# Binder mutations against an archaeal metal-dependent transcriptional regulator

Target, an archaeal metal-dependent transcriptional regulator (possibly a single domain): MSEERLEEYLETILYLTERFGIAKTSEIAKELSVSPPSVTEMLQKLAEGGYVEYQLYYGVSLTKKGLDIARKVKRRHRLMERFLVNFLGMEKDNAHGEACKLEHALSDDMEHRFCSLMGHPKKCPDGNPIAHASCCFKEDASP

Starting binder: MNLSPEEQEEVAEILAVLGISLAKFEEVAERLSDTDLQRLINLFKKRAEEVREERREERGGHHRRRR

A model of the two together, with the target as the first chain:
Amino acid sequence: MSEERLEEYLETILYLTERFGIAKTSEIAKELSVSPPSVTEMLQKLAEGGYVEYQLYYGVSLTKKGLDIARKVKRRHRLMERFLVNFLGMEKDNAHGEACKLEHALSDDMEHRFCSLMGHPKKCPDGNPIAHASCCFKEDASP
Amino acid sequence: MNLSPEEQEEVAEILAVLGISLAKFEEVAERLSDTDLQRLINLFKKRAEEVREERREERGGHHRRRR
């Protein structure tokens, strides 16, 4: 499975878990606009890889491994969204879609450089929090 | 930017595909090292290639939810 597809699923599972307490298969299918059989197939692969665990009520929860990846992708999304809007002047609605694509292309190194360039921002343009990374914990954070 | 005229034209085309103001990009570029600027240009080039391909394959819109 592609790294981008894996990241999209884990991020969606995190989103649903934060909102509803569990990520149900039907809600994952809706959010990703894919068929329920496709979700079932992918969730089996994610479970085999140690990213998710099956729960009661036809859903999944993230393991620590899956959660770490989902949080990283969510942070990259919000950093990129802020960069596109506040530094490059892109409209917020357009920036959301572009951030969704660009978030998968960032390396850890690039993520930290953008974070430092922007002054370690705490919120995205919509006011949602941007999680801290190692570069954010020092006044003279390392590159 | 310290790019050749050919490179500047390529960058301008990439930015146009992505809907990014050249003027805003130039303001950001002045704050970047040459290495970081090249990394940013490469990132946008790859995305612009994807956008061009998506336009050729126009099979319906794909919209991600806000996060």

All structures and binding outcomes here are predictions, with no affinity measurements behind them.

## Arginine in place of Leu32, glutamate in place of Asp36, serine in place of Leu43

These binder mutations came out far behind the starting design in the prediction, with no reliable placement on the target. Originally, the binder's loop residue Leu32 had packed on target Leu117. In its third helix, Asp36 had paired with target Arg113, and Leu43 had rested on target Leu102, Ala105 and Phe114. Replacing both leucines with polar residues probably weakened the hydrophobic interface.

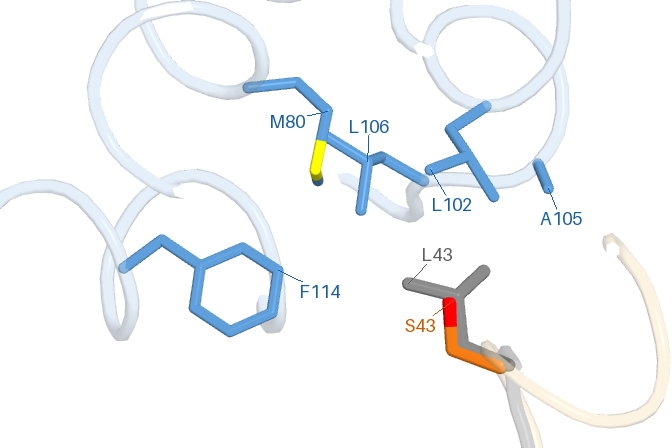
Serine in place of Leu43, overlaid on the earlier pose near target Leu102, Ala105 and Phe114, with the old side chain gray, the new orange and target residues blue. In every panel, a dashed line is a polar contact in that particular model; the description keeps to bonds found in a majority of the models.

## Aspartate in place of Ser21, arginine in place of Glu54, asparagine in place of Arg67

The prediction put this candidate far behind the start, and its position was uncertain. The binder's terminal Arg67 had formed salt bridges with target Glu11 and Glu103 and a hydrogen bond with His77. Neutral asparagine cannot replace those charge pairs, which may explain the loss; the other mutated residues had only grazed the target.

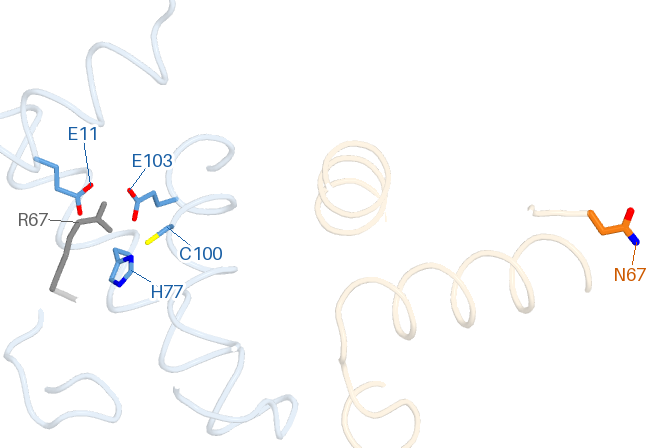
Asparagine in place of Arg67, overlaid on the earlier pose near target Glu11, His77 and Glu103.

## Tryptophan in place of Phe44, isoleucine in place of Arg64, tyrosine in place of Arg67

This combination was expected to hurt badly and yielded no dependable complex. Phe44, in the third helix, had packed on target Leu84 and Leu88, where tryptophan may have been too bulky. Tyrosine again removed the charge at binder position 67, while Arg64 had no lasting contact to lose.

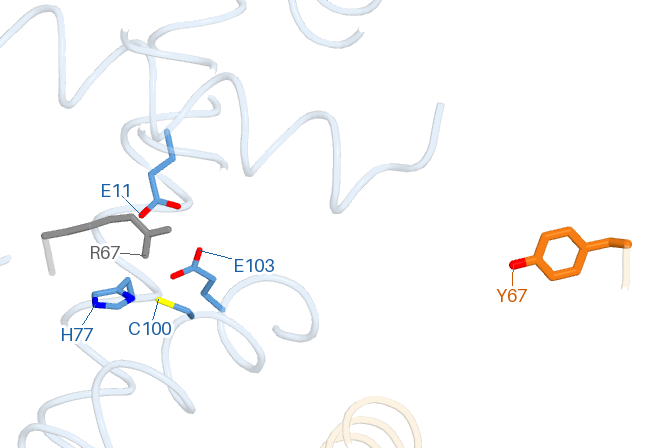
Tyrosine in place of Arg67, overlaid on the earlier pose near target Glu11, His77 and Glu103.

## Phenylalanine in place of Gly19, aspartate in place of Arg47, asparagine in place of Arg66

The candidate fell far behind in the prediction, without a settled pose. Arg47, in the third helix, had paired with target Glu98 and lain against Lys101 and Leu102, so aspartate plausibly turned attraction into repulsion. The binder's loop also lost a flexible glycine beside target Met90, and its tail lost the arginine that had engaged His96 and Asp126.

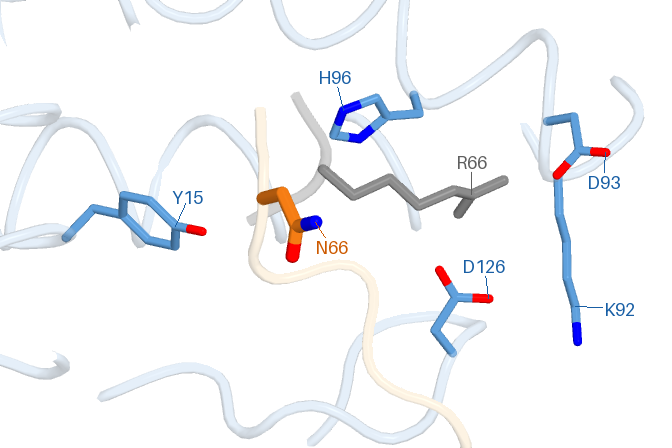
Asparagine in place of Arg66, with target His96 and Asp126.

## Aspartate in place of Ser21, glutamate in place of Arg39, aspartate in place of Arg66

This candidate came out ahead in the prediction and became the best design so far. Binder Asp21 made a backbone-to-backbone hydrogen bond with target Leu88, which serine had merely brushed. In the third helix, Glu39 kept the packing on target Met110, giving up a salt bridge with Asp109 but removing a positive charge beside Arg113. That relief may have helped, though no mutation was tested alone. Asp66 lost its predecessor's contacts, suggesting they were dispensable.

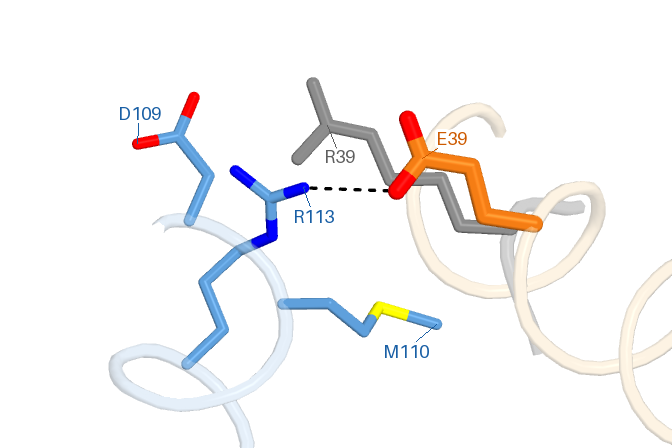
Glutamate in place of Arg39, with target Asp109, Met110 and Arg113.

## Asparagine in place of Asp21, isoleucine in place of Val28, lysine in place of Asp36, phenylalanine in place of Leu40

Against the new best design, these mutations were expected to hurt greatly, and no trustworthy pose emerged. Lysine put a like charge where binder Asp36 had paired with target Arg113. Larger side chains may also have crowded the interface: Val28, in the second helix, had packed on target Phe83, Phe87 and Leu88, and Leu40, in the third, on Phe83 and Phe114.

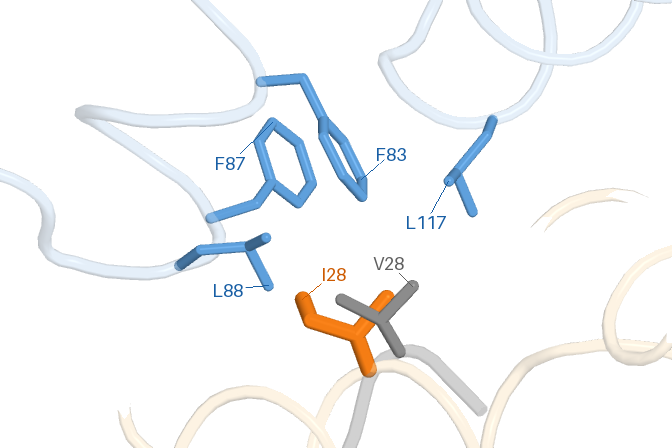
Isoleucine in place of Val28, with target Phe83, Phe87 and Leu88.

## Serine in place of Leu18, isoleucine in place of Leu43, threonine in place of Arg47

The prediction left this candidate far behind and could not place it reliably. Threonine lacks the reach and charge that binder Arg47 had offered target Glu98. Isoleucine kept position 43 hydrophobic, but its branching near the backbone may have fitted target Leu102 and Ala105 poorly.

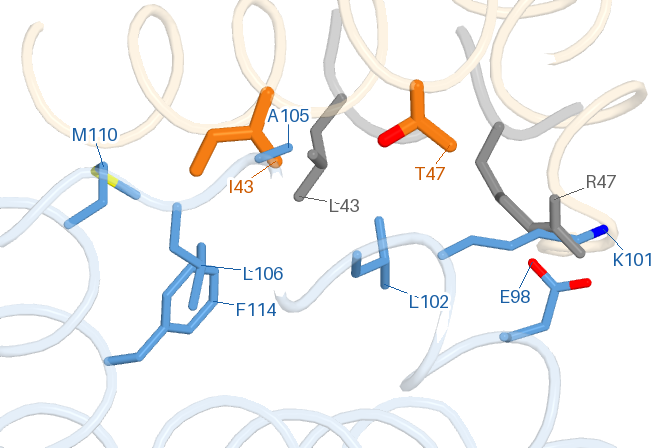
Isoleucine in place of Leu43 and threonine in place of Arg47, with target Glu98, Leu102 and Ala105.

## Serine in place of Asp21, glutamate in place of Ala23, arginine in place of Glu39, leucine in place of Phe44

A large setback was predicted, with the binding position unresolved. The candidate undid two adopted mutations, restoring the positive charge near target Arg113. Leucine also offered target Leu84 and Leu88 less surface than binder Phe44 had. Either change could have contributed.

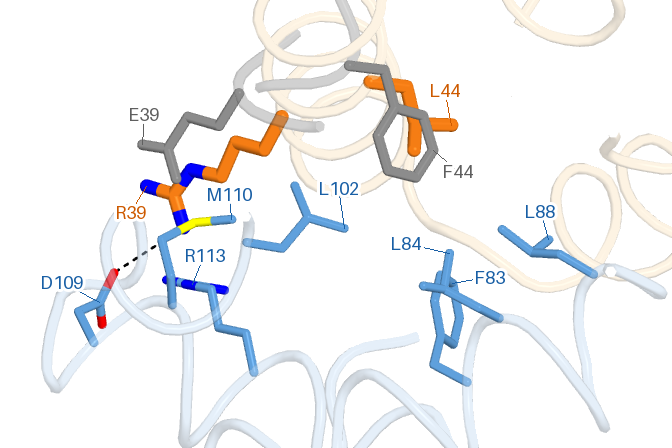
Arginine in place of Glu39 and leucine in place of Phe44, with target Leu84, Leu88 and Arg113.

## Methionine in place of Leu18, threonine in place of Leu32, serine in place of Leu40, glutamine in place of Glu54

This candidate trailed badly in the prediction and had no convincing pose. Small polar residues replaced the binder leucines that had covered target Leu117, Phe83 and Phe114, probably costing hydrophobic packing. Leu18, in the first helix, had made a backbone hydrogen bond to target Asn94, so methionine's effect was unclear.

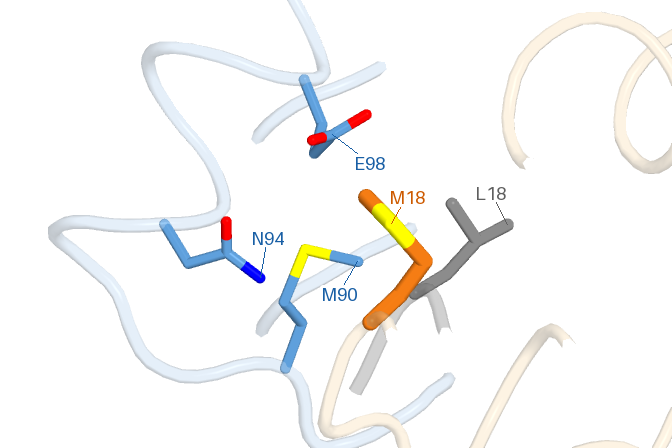
Methionine in place of Leu18, overlaid on the earlier pose near target Met90, Asn94 and Glu98.

## Lysine in place of Gln8, tryptophan in place of Phe25, alanine in place of Glu39, leucine in place of Phe44

These mutations were expected to hurt considerably, although the complex could still be modelled. Binder Leu44 lost the packing on target Leu84 and Leu88, and Trp25, in the second helix, only skimmed Leu88 where phenylalanine had packed. Ala39 still touched target Met110, and position 8 stayed out of steady contact. Thinner coverage of Leu88 was a likely cause.

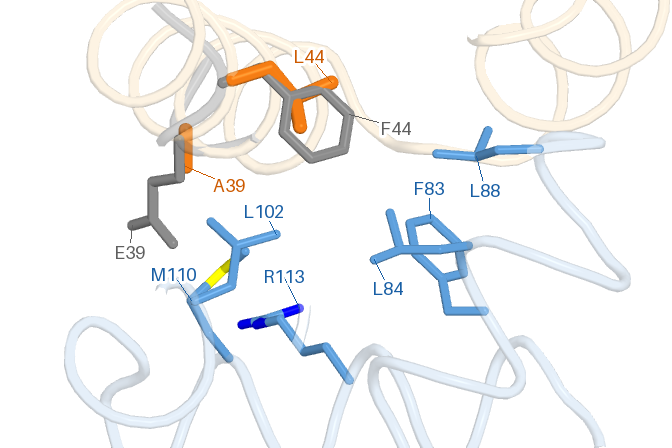
Leucine in place of Phe44 and alanine in place of Glu39, with target Leu84, Leu88 and Met110.

## Serine in place of Leu18, valine in place of Ile20, valine in place of Leu40

The result was far behind in the prediction, with no firm placement. The binder's loop residue Ile20 had packed on target Leu88 and Met90. Valine is shorter and may have left gaps both there and at position 40, against target Phe83 and Phe114.

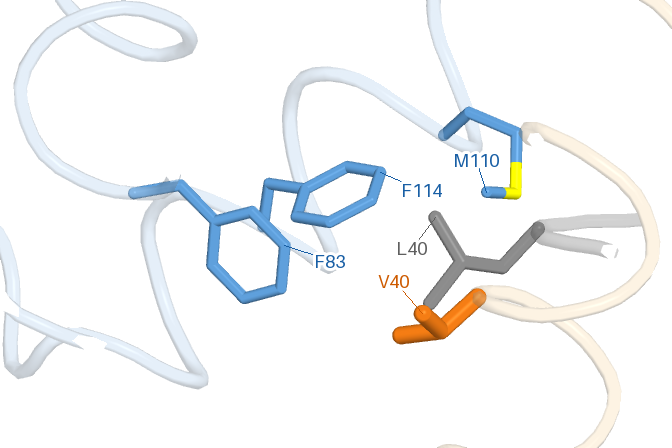
Valine in place of Leu40, with target Phe83, Met110 and Phe114.

## Arginine in place of Lys24, arginine in place of Phe25, isoleucine in place of Arg47

Predicted binding suffered greatly, and the pose became uncertain. Lys24 and Phe25, in the second helix, had both packed on target Leu88, a nonpolar surface probably ill suited to arginine's broad charged tip. Isoleucine at binder position 47 could not pair with target Glu98.

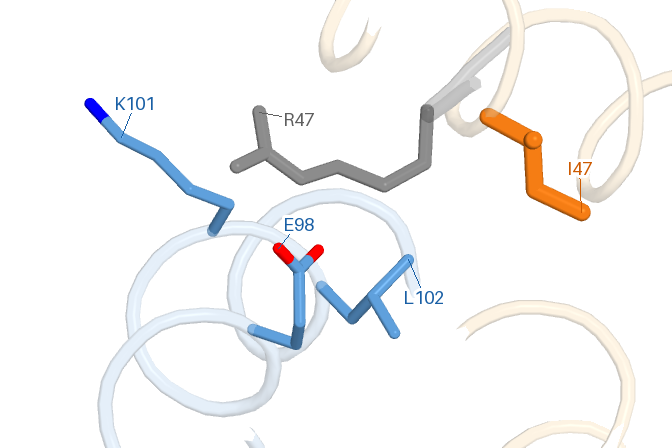
Isoleucine in place of Arg47, overlaid on the earlier pose near target Glu98, Lys101 and Leu102.

## Methionine in place of Val28, serine in place of Arg31, glutamate in place of Val51

This candidate also came out far behind in the prediction, lacking a credible pose. Methionine may have overfilled binder Val28's place against target Phe83 and Phe87. Serine removed the long side chain with which nearby Arg31 had packed on target Leu117 and hydrogen-bonded to its backbone. Binder Glu51 added negative charge near target Glu98.

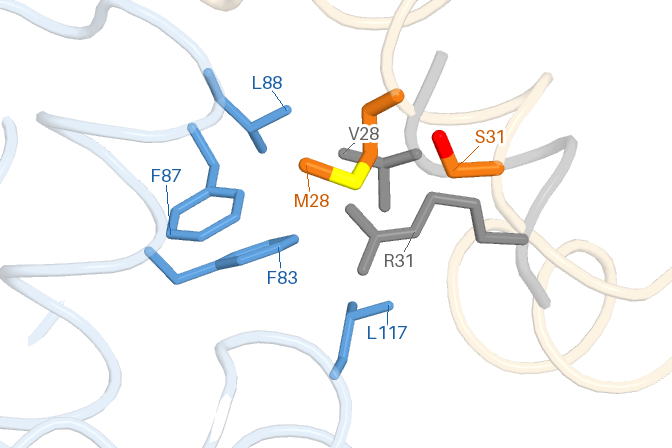
Methionine in place of Val28 and serine in place of Arg31, with target Phe83, Phe87 and Leu117.

## Threonine in place of Leu15, leucine in place of Ile20, phenylalanine in place of Leu43, histidine in place of Asp66

These mutations were expected to help, and all were carried into the new best design so far. Binder Phe43 kept leucine's contacts with target Leu102 and Ala105 and extended to Leu106, Met110 and Phe114. The ring plausibly filled this hydrophobic patch better, though its contribution was not isolated. Binder Leu20 preserved the packing on target Leu88 and Met90, while positions 15 and 66 remained without steady partners. Elsewhere, binder Phe44 gained target Phe83, Leu18 lost its hydrogen bond, and Glu39 lay near the like charge of target Asp109.

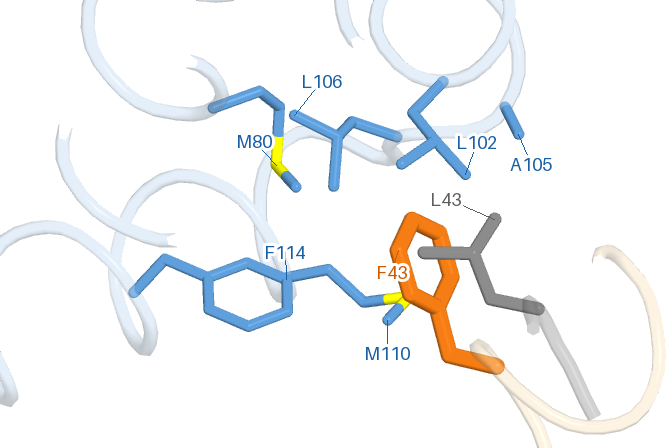
Phenylalanine in place of Leu43, with target Leu102, Ala105, Leu106, Met110 and Phe114.

## Isoleucine in place of Lys24, alanine in place of Val28, alanine in place of Leu32

The candidate landed far behind the updated design in the prediction, with its placement in doubt. The alanines probably left too little side chain against target Phe83, Phe87 and Leu117. Isoleucine also shortened the reach that binder Lys24 had along target Leu88 and Gly89.

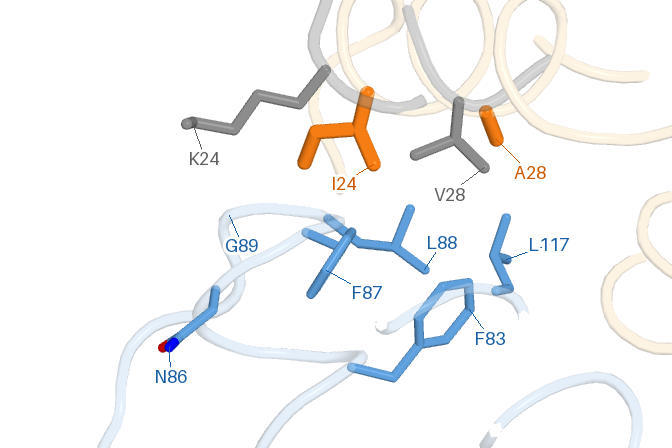
Isoleucine in place of Lys24 and alanine in place of Val28, overlaid on the earlier pose near target Phe83, Phe87 and Leu88.

## Asparagine in place of Asp36, phenylalanine in place of Glu39, tyrosine in place of Phe44

A steep decline was predicted, and no dependable pose remained. Binder Asp36 and Glu39 had by now both formed salt bridges with target Arg113, and both charges were removed. Tyrosine may also have pushed a hydroxyl among target Met80, Phe83, Leu84 and Leu88.

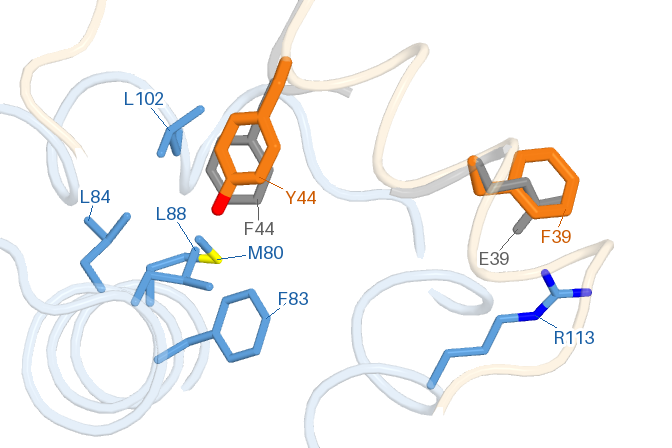
Tyrosine in place of Phe44 and phenylalanine in place of Glu39, overlaid on the earlier pose near target Phe83, Leu84 and Arg113.

## Valine in place of Leu18, tyrosine in place of Gly19, lysine in place of Arg47

This set was expected to hurt severely and gave no reliable complex. Lysine kept the charge facing target Glu98, but may have lacked arginine's hydrogen-bonding geometry. Alternatively, tyrosine could have strained the binder's loop beside target Gly89 and Met90. The earlier contacts could not distinguish these explanations.

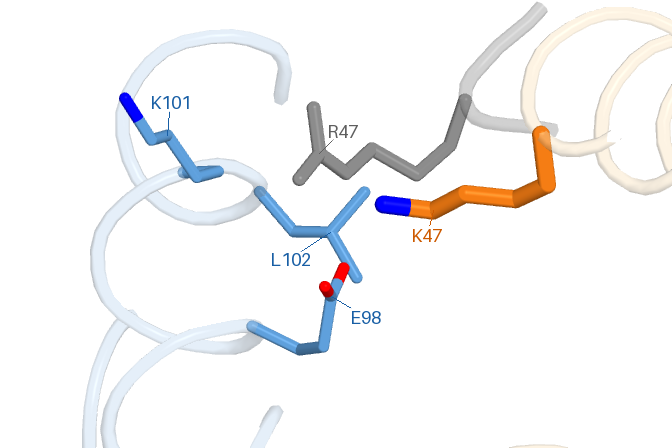
Lysine in place of Arg47, overlaid on the earlier pose near target Glu98, Lys101 and Leu102.

## Serine in place of Met1, alanine in place of Val51, histidine in place of Arg65

The prediction put this candidate ahead, and its mutations were kept. In the binder's tail, His65 made a backbone hydrogen bond to target His96, whereas Arg65 had by then no steady contact. Ser1 and Ala51 had no lasting partners. Elsewhere, binder Phe43 reached target Met80, Glu54 paired with Lys101, and Arg67 packed on Glu11. These small adjustments may have added up, but no single mutation could be credited.

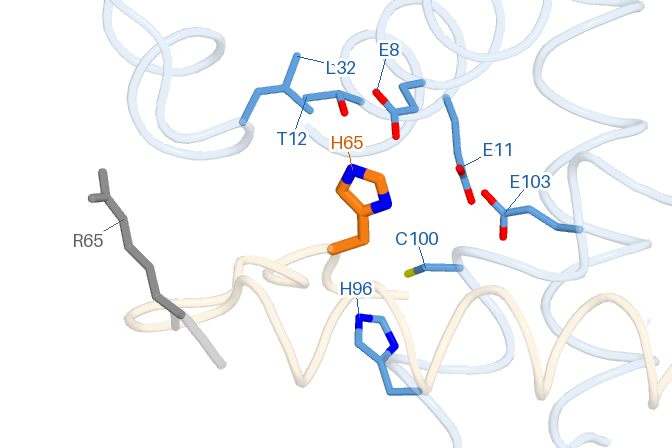
Histidine in place of Arg65, with the old binder overlaid on the new pose near target Glu11, His96 and Glu103.

## The resulting design and what the predictions favored

That candidate was the best overall, far ahead of the start in the prediction and with a confidently modelled interface.

Final binder: SNLSPEEQEEVAEITAVLGLDLAKFEEVAERLSDTDLQELINFFKKRAEEAREERREERGGHHRHHR

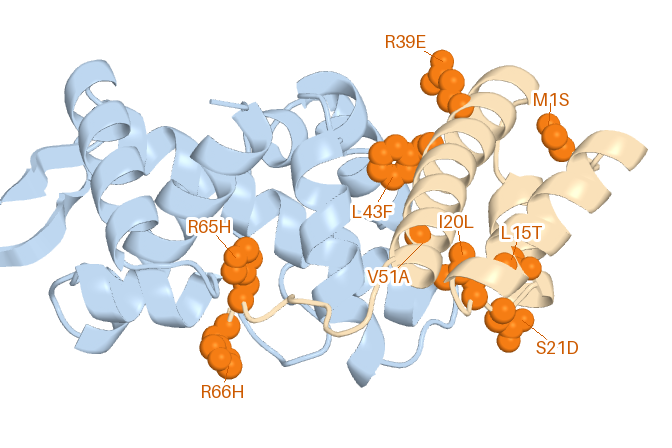
The final complex, with the target pale blue, the binder pale orange and side chains that differ from the start as orange spheres.

The predictions favored a closely fitted hydrophobic center. Binder Phe43 covered target Met80, Leu102, Ala105, Leu106, Met110 and Phe114, while Phe44 covered Phe83, Leu84 and Leu88. Binder Leu40 and Val28 supplied aliphatic packing against the target's phenylalanines, and Leu32 met Leu117. Binder Leu20, Lys24, Phe25 and the backbone of Asp21 surrounded target Leu88.

Around that center, they favored complementary charges: acids at binder positions 36 and 39 for target Arg113, arginine at 47 for Glu98, glutamate at 54 for Lys101, and arginine at 67 for Glu11 and Glu103.

Because mutations always came in groups, the cautions are inferences. The predictions argued against small or polar residues at binder positions 32, 40 and 43, resizing Val28 or Leu40, bulky rings at Gly19, positive charge facing target Arg113, and replacing binder Phe44, Arg47 or Arg67.